Researcher: The target is a bacterial cytosolic protein: MGIFNTLFSGSNEPKKEKNIQWLPLTTKTQLDDIQSKSLTKTQAIFKHSTRCGISRMVLKQFESDFNLNEDQIDLIFLDLLVYRDISNEIAERFQVMHESPQILIIRNGVVVAHSSHGGINDLDINKYI

The starting antibody Fv has its heavy (HC) and light (LC) chains each numbered sequentially: VH: QVQLQESGPGLVKPSETLSLTCTVSGFSVRRSSWHWVRQAPGKGLEWLGVIIKPGSTNYNTPFTSRLTISVDTSKNQFSLKLSSVTAADTAVYYCARAVEGYFLHWGQGTLVTVSS VL: EIVLTQSPDFQSVTPKEKVTITCRASQSVSHDLHWYQQKPDQSPKLLIKHASTLQSGIPSRFSGSGSGTDFTLTINSLEAEDAATYYCQQSYSLSRTFGQGTKLEIK

Co-folded model of the target and the binder:
């Protein structure tokens, strides 16, 4: 019975997302990598503006609610103050109007869900793993 | 089909705690955000708060000291407790499911009267 | 807090006429503005989501428009069954808010 005890004692505790591993999105070519990786692992792009109070509150709530680990999903952060051009490319490539804040869930090279503003906290991200 | 049904006492005395339960059928309570909205007689709709998962809530500012929203995944239910009630808390209470910011599914509502 | 102010509060209307209800937000809510119909002793019913998208099963005489701070719900040819109270609701912030309501009655 050591196998079950080892599996359960080694990682049975619910993973705490106190250290969310945000991957910065800073180049348009990273979008190609994101689409490719989405064939085997869900990719989530979170667009955030540090000057917008609603964006900060929504992000804080999203981080508080997040309970997945880095082997289940890649969380990707887009800073809209610096990289609006990348947000425009996302809107064109995926046919989803730019919003701030906005989350896009990508699987199999396409956006399978997106949400904006306060609606982000209504999204069941676990549905897309 | 997703269905929501409110239940609880229709009469609560002043200074006591109003307690309601919403039973969810046709959908897992773990898979959405769940809201409470109330409507005083002859008045408009007032959002009270939301629960996304155990321990993850957001309350309308006037209610932050009195309101508790909780979820019981084993019963597929979520609940509201509002402490220290007054006559101003007399209302029809609705539970609701939010999708992309809008409320798609609503319970039928239950009137709670705060009176001695 | 984002305040939504509807106009008018009340309107007495004749069947077949065009009805316009407005909702003004105290700050921009982008397109995150939704419209509901509530008949006496019933739960609210979603009509329009995200400013202008008609909910499935809602008659095409209902339409919505606007963005930012100014939004409009239009009923292009009023039916008797449309007598109800109408609410706007924003989801731009984490804290949802509703407008105060617009009651439509048939003359």
């Amino acid at each position: 019975m050591g196998i079950f005890n080892t599996l359960f004692s080694g990682s049975n505790e619910p993973k705490k997302e106190k250290n969310i591993q945000w991957l910065p999105l800073t180049t348009k070519t990273q979008l190609d990598d994101i689409q490719s990786k989405s064939l085997t692992k869900t990719q989530a792009i979170f667009k955030h503006s540090t000057r917008c109070g609603i964006s900060r509150m929504v992000l804080k709530q999203f981080e508080s609610d997040f309970n997945l680990n880095e082997d289940q999903i890649d969380l990707i952060f887009l800073d809209l103050l610096v990289y609006r051009d990348i947000s425009n490319e996302i809107a064109e490539r995926f046919q989803v109007m730019h919003e701030s804040p906005q989350i896009l869930i990508i699987r199999n090279g396409v956006v399978v869900a997106h949400s904006s503003h306060g609606g982000i906290n209504d999204l069941d991200i676990n549905k897309y793993i | 089909q997703v269905q929501l049904q409110e239940s609880g006492p229709g009469l609560v005395k002043p200074s006591e705690t109003l307690s309601l339960t919403c039973t969810v059928s046709g959908f897992s309570v773990r898979r959405s955000s769940w809201h409470w909205v109330r409507q005083a007689p002859g008045k408009g709709l007032e959002w009270l708060g939301v629960i996304i998962k155990p321990g993850s809530t957001n309350y309308n500012t006037p209610f932050t000291s009195r309101l508790t929203i909780s979820v019981d995944t084993s019963k597929n239910q979520f609940s509201l407790k509002l402490s220290s009630v007054t006559a101003a808390d007399t209302a029809v209470y609705y539970c609701a499911r939010a999708v992309e910011g809008y409320f798609l599914h609503w319970g039928q509502g239950t009137l709670v009267t705060v009176s001695s | 807090e984002i305040v939504l102010t509807q106009s008018p509060d009340f309107q007495s209307v004749t069947p077949k006429e065009k009805v316009t209800i407005t909702c003004r937000a105290s700050q921009s809510v982008s397109h995150d503005l939704h419209w509901y119909q509530q008949k006496p002793d019933q739960s609210p019913k979603l009509l329009i989501k995200h400013a202008s998208t008609l909910q499935s099963g809602i008659p095409s005489r209902f339409s919505g428009s606007g963005s930012g701070t100014d939004f409009t719900l239009t009923i292009n040819s009023l039916e008797a069954e449309d007598a109800a109270t109408y609410y706007c609701q924003q989801s731009y912030s984490l804290s949802r808010t509703f407008g105060q309501g617009t009651k439509l009655e048939i003359k």

Modeller: All structures and binding outcomes here are computed predictions, and none has been measured.

Researcher: Would HC threonine 57 to asparagine, with HC glycine 101 to valine, be worth keeping?

Modeller: No, predicted binding declines. HC Thr57 only grazes target Gln61, while the HC Gly101 backbone hydrogen-bonds to target Asp122. Valine may crowd that backbone contact, but the variant has no reliable pose, and either substitution could be responsible.

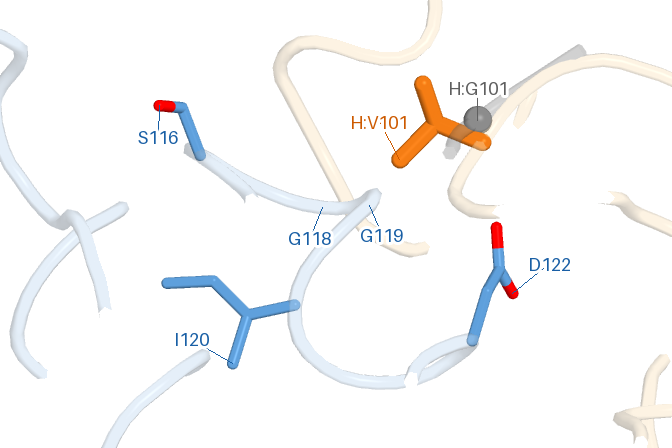
HC glycine 101 to valine, overlaid on the earlier pose near target Gly119 and Asp122, with the old residue gray, the new orange and the target blue. Here and below, any dashes link polar atoms that lie close in one sampled model; the discussion ignores those that don't recur across predictions.

Researcher: Would LC serine 30 to glycine mature affinity?

Modeller: No, it erodes predicted affinity. LC Ser30 hydrogen-bonds to target Glu99. The new contacts are uncertain, but glycine has no hydroxyl to offer that carboxylate, which may explain the loss.

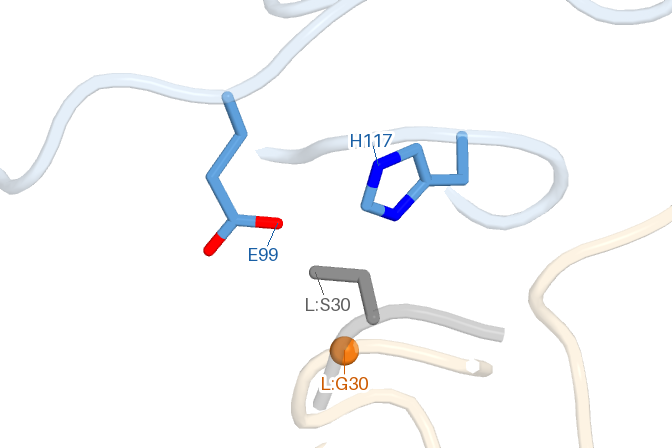
LC serine 30 to glycine, beside target Glu99 and His117.

Researcher: Say we change HC asparagine 58 to alanine. Gain, loss or no real change?

Modeller: A predicted loss. HC Asn58 only brushes target Gln61, and the variant cannot be placed confidently, so the contacts don't explain this result.

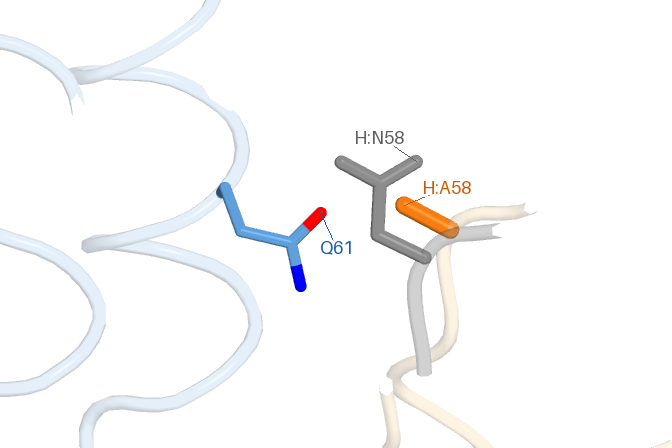
HC asparagine 58 to alanine, beside target Gln61.

Researcher: True or false: with HC arginine 31 to phenylalanine and LC aspartate 32 to valine, the antibody binds less well than the template, our best design so far.

Modeller: True, as modelled. HC Arg31 forms a salt bridge with target Asp124 and rests against Asn126, while LC Asp32 hydrogen-bonds to target His117. No dependable pose emerges. Hydrophobic side chains cannot supply those polar bonds, though this step doesn't separate their costs.

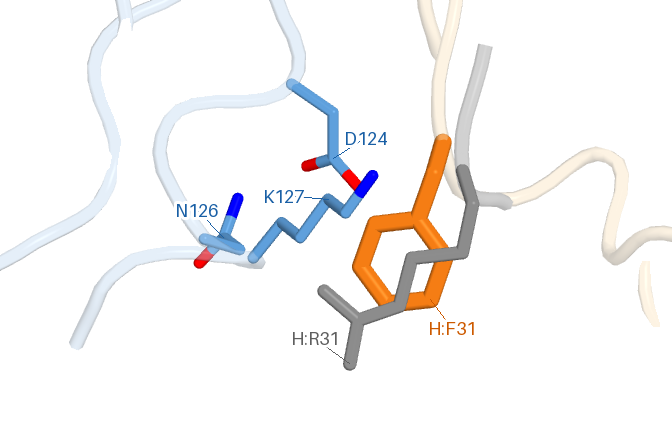
HC arginine 31 to phenylalanine, overlaid on the earlier pose near target Asp124, Asn126 and Lys127.

Researcher: Is HC threonine 57 to glutamine, with LC tyrosine 92 to phenylalanine, worth adopting?

Modeller: No, computed binding falls. HC Thr57 hardly engages the target. LC Tyr92 lies against target Ile54 and His117 and shares a backbone hydrogen bond with Gly118. Phenylalanine could in principle do both, so without a trustworthy pose the cause stays open.

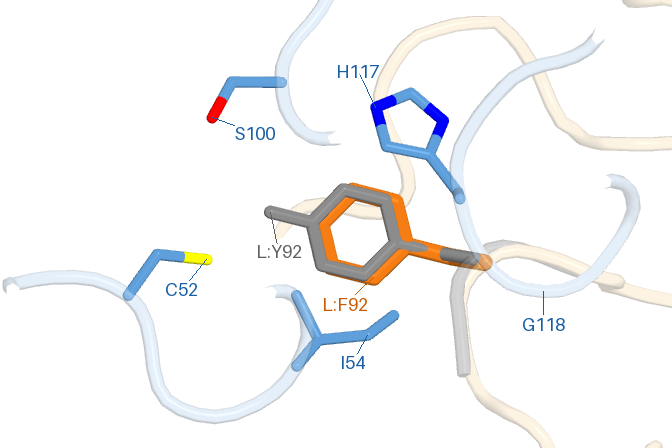
LC tyrosine 92 to phenylalanine, near target Ile54, His117 and Gly118.

Researcher: Does HC proline 54 to serine count as affinity-maturing?

Modeller: Yes, predicted affinity rises, and this becomes the template. The proline in CDR-H2 has no stable contact, whereas serine hydrogen-bonds to Ser64 and Asp65 on a target helix, and its backbone also bonds to Asp65. The pose shifts: HC Lys53 gains a backbone bond to target Asp65, and HC Ser56 loses its bonds to target Gln61 and Asp65. Serine probably helps by supplying a hydroxyl and a backbone NH, both absent from proline.

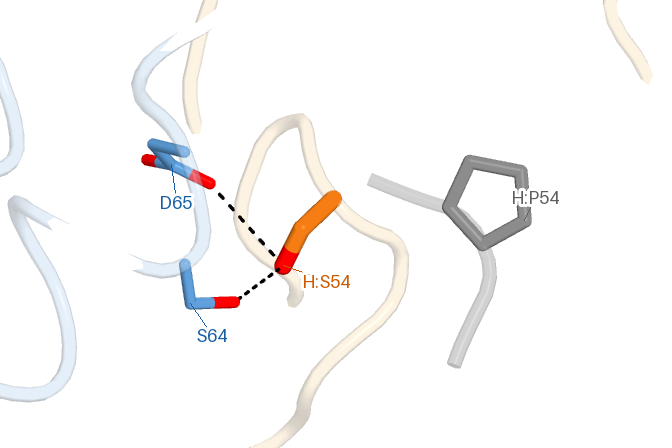
HC proline 54 to serine near target Ser64 and Asp65, with the old binder overlaid on the new pose.

Researcher: Suppose we change HC glutamate 100 to serine. Gain, loss or neither?

Modeller: A predicted gain, carried into the template. The glutamate in CDR-H3 only skims target His114, Ser115, Gly119 and Asp122. Serine hydrogen-bonds to target Ser115, and LC Arg96 gains a bond to the target Gly118 backbone. Removing a negative charge near Asp122 may also help.

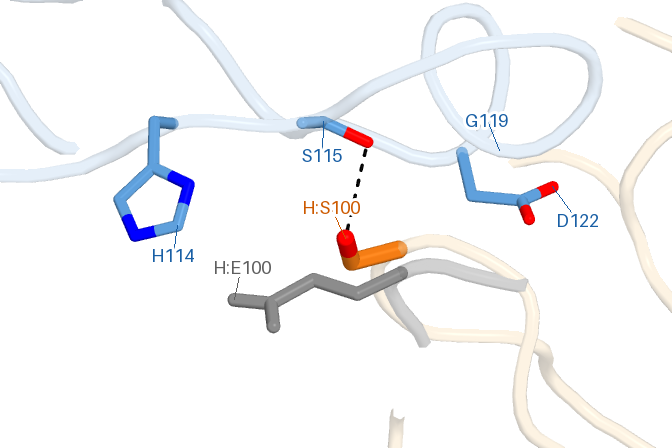
HC glutamate 100 to serine, among target His114, Ser115, Gly119 and Asp122.

Researcher: True or false: HC serine 54 to threonine, with LC serine 93 to tryptophan, binds less well than the template.

Modeller: True, far less well by prediction. HC Thr54 keeps its backbone bond to target Asp65, but trades serine's side-chain bonds for one to the target Ser64 backbone. LC Trp93 settles against target Ile54 and Met57, where serine makes little contact. The lost bonds may outweigh that packing, although neither substitution is isolated.

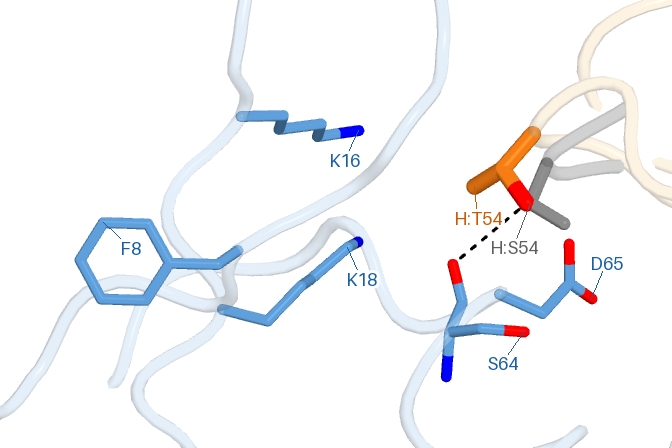
HC serine 54 to threonine, near target Ser64 and Asp65.

Researcher: Would we keep HC serine 100 to alanine together with LC leucine 94 to tryptophan?

Modeller: No, modelled binding drops sharply. HC Ser100 bonds to target Ser115, and LC Leu94 nestles against target Met57, Val58 and Gln61. The variant's placement is unresolved. Alanine lacks the hydroxyl and tryptophan may be too large for that helix surface, so both could contribute.

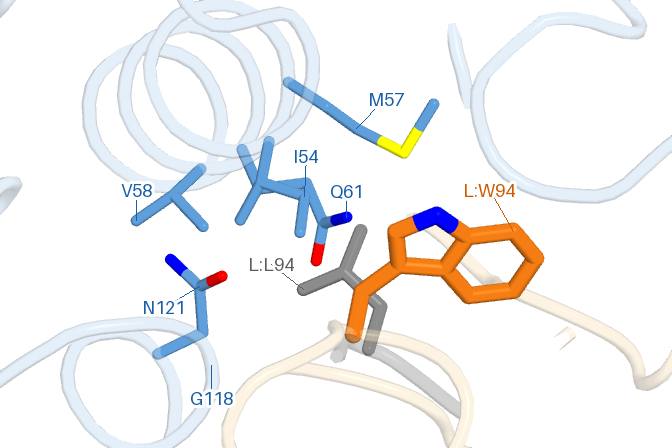
LC leucine 94 to tryptophan, near target Met57, Val58 and Gln61.

Researcher: Would HC serine 100 to glutamine, plus LC aspartate 32 to histidine, mature affinity?

Modeller: No, expected affinity erodes severely. The template's residues hydrogen-bond to target Ser115 and His117, respectively. Both replacements are polar but larger, so they may not fit those bonding distances. There is no reliable pose to check that against.

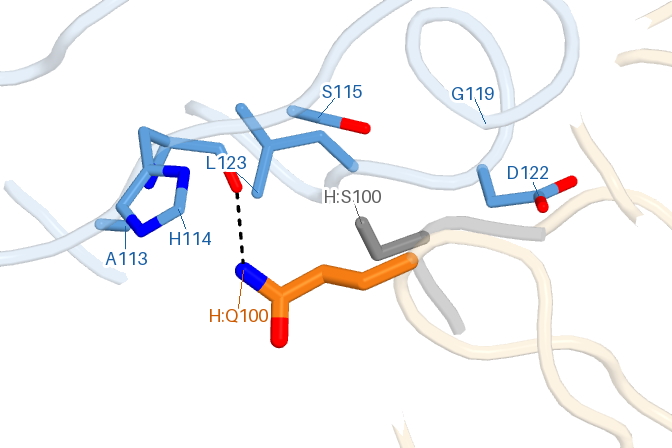
HC serine 100 to glutamine, near target His114, Ser115 and Asp122.

Researcher: Take HC alanine 98 to phenylalanine. Gain, loss or little change?

Modeller: A large predicted loss. The HC Ala98 methyl sits against target Asp122. The variant gives no convincing pose, but a ring there plausibly crowds an aspartate that several antibody residues hold.

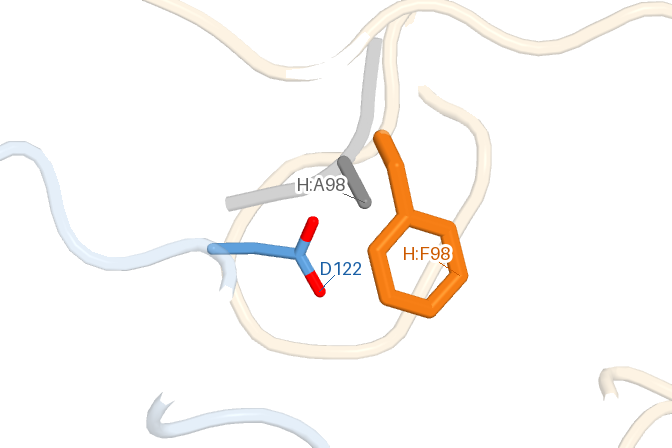
HC alanine 98 to phenylalanine, beside target Asp122.

Researcher: True or false: HC isoleucine 52 to arginine, with LC serine 95 to threonine, binds less well than the template.

Modeller: False; it is predicted to bind better, and both join the template. HC Ile52 contacts target Gln61 and Asp65, while arginine keeps only Gln61. Neither residue at LC 95 has a lasting contact. HC Ser56 regains its bond to target Gln61, but LC Leu94 loses touch with that residue, and LC Arg96 loses its bond to target Gly118. These mixed changes don't clearly explain the gain.

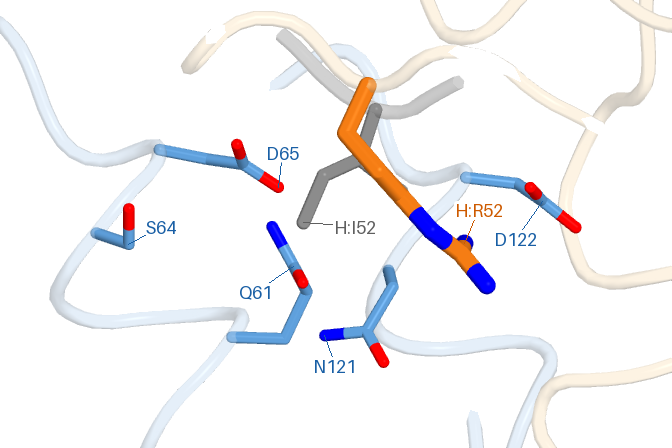
HC isoleucine 52 to arginine, near target Gln61, Asp65 and Asn121.

Researcher: Is HC arginine 52 to tyrosine, with LC aspartate 32 to serine, an affinity-maturing step?

Modeller: Yes, computed affinity improves, and the template takes both. HC Tyr52 spans target Gln61 and Asn121, where arginine contacts only Gln61. LC Ser32 keeps the hydrogen bond to target His117 without aspartate's packing, and LC Arg96 recovers its bond to the target Gly118 backbone. The ring's broader coverage may help, but the credit belongs to the pair.

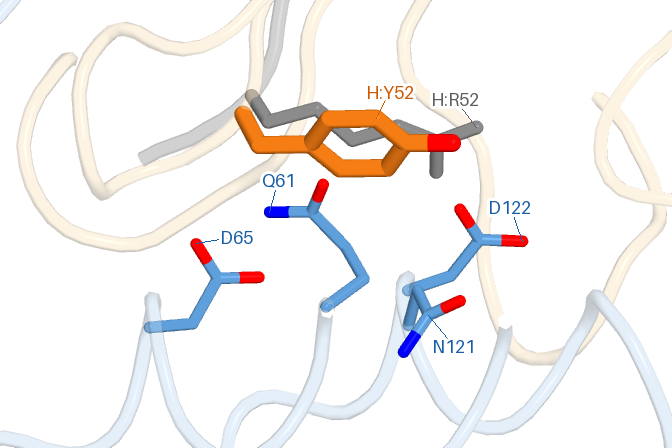
HC arginine 52 to tyrosine, near target Gln61 and Asn121.

Researcher: Would HC alanine 98 to histidine be worth keeping?

Modeller: No, predicted binding declines steeply. Histidine keeps alanine's packing against target Asp122 and adds a hydrogen bond to it, and HC His35 gains one too. However, the pose shifts, breaking the bonds from the HC Gly101 backbone to target Asp122 and from HC Lys53 to the target Leu123 backbone. Together with the phenylalanine result, this suggests too little room for a ring, even one that bonds.

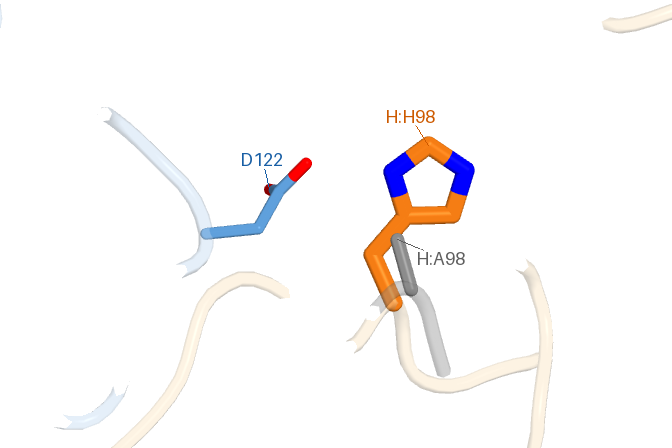
HC alanine 98 to histidine, beside target Asp122.

Researcher: Do HC glycine 101 to alanine and LC leucine 94 to alanine together mature affinity?

Modeller: No, modelled affinity falls. HC Ala101 loses glycine's backbone bond to target Asp122. LC Ala94 gives up leucine's packing against target Met57 and Val58 and merely grazes Gly118. HC Lys53 and LC Arg96 also lose their bonds to the target backbone. New bonds from HC His35 to target Asp122 and from HC Ser100 to the target His114 backbone apparently don't compensate.

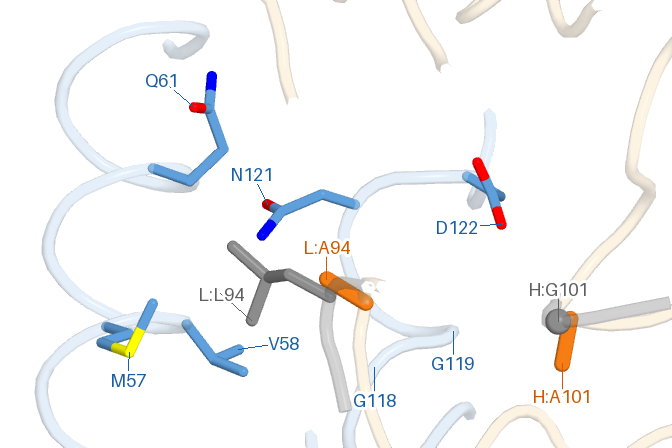
LC leucine 94 to alanine and HC glycine 101 to alanine, near target Met57, Val58, Gly118 and Asp122.

Researcher: True or false: HC glycine 55 to glutamine, with LC valine 29 to alanine, binds less well than the template.

Modeller: False; predicted binding is about the same, and the template stays. HC Gly55 brushes target Gly10, and LC Val29 brushes target His117. Neither replacement holds a steady contact, so little seems to be at stake.

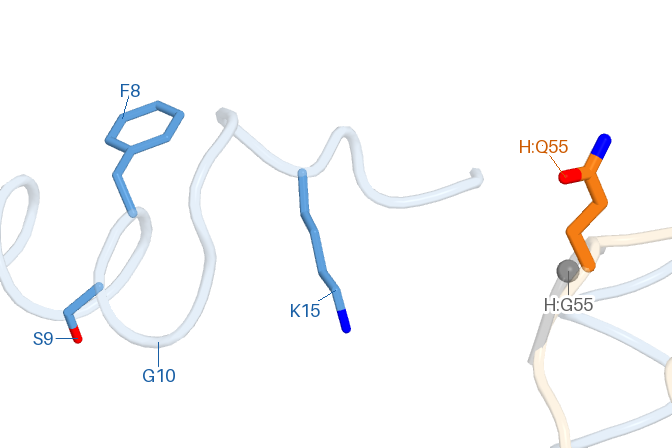
HC glycine 55 to glutamine, near target Phe8, Ser9, Gly10 and Lys15.

Researcher: Which design is best overall?

Modeller: The template carrying HC Tyr52, Ser54 and Ser100 with LC Ser32 and Thr95, which is predicted to bind far better than the start: VH: QVQLQESGPGLVKPSETLSLTCTVSGFSVRRSSWHWVRQAPGKGLEWLGVIYKSGSTNYNTPFTSRLTISVDTSKNQFSLKLSSVTAADTAVYYCARAVSGYFLHWGQGTLVTVSS VL: EIVLTQSPDFQSVTPKEKVTITCRASQSVSHSLHWYQQKPDQSPKLLIKHASTLQSGIPSRFSGSGSGTDFTLTINSLEAEDAATYYCQQSYSLTRTFGQGTKLEIK

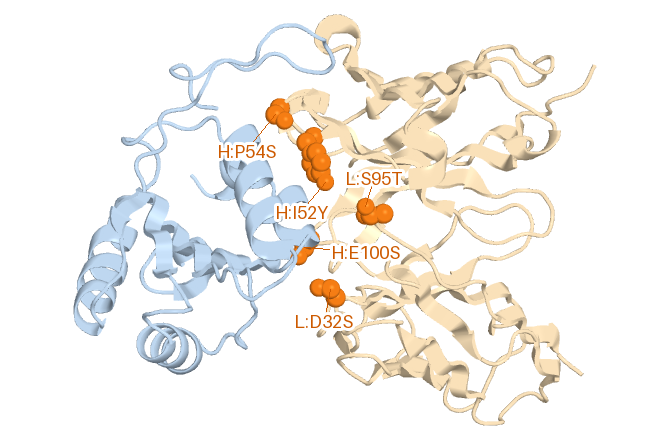
The final complex, with the target pale blue, the binder pale orange and side chains that differ from the start as orange spheres.

Researcher: What does this target want from a binder?

Modeller: The predictions favor surrounding target Asp122 with a salt bridge from LC Arg96, hydrogen bonds from HC Ser33 and the HC Gly101 backbone, and a small alanine at HC 98. Nearby, HC Arg31 supplies a positive charge for target Asp124, and the LC Ser91 and Tyr92 backbones hold target Gly118.

They also favor small hydroxyl side chains at polar sites: HC Ser54 for target Ser64 and Asp65, HC Ser100 for target Ser115, LC Ser30 for target Glu99 and LC Ser32 for target His117. Larger residues provide the packing, with HC Tyr52 against target Gln61 and Asn121, LC Tyr92 against target Ile54 and His117, and LC Leu94 against target Met57 and Val58.

They disfavor rings at HC 98, proline at HC 54, glutamate at HC 100, alanine at HC 58 and glycine at LC 30. Less certainly, since the evidence comes from paired substitutions, they disfavor enlarging HC Ser54, Ser100 or Gly101, or replacing HC Arg31 or LC Leu94.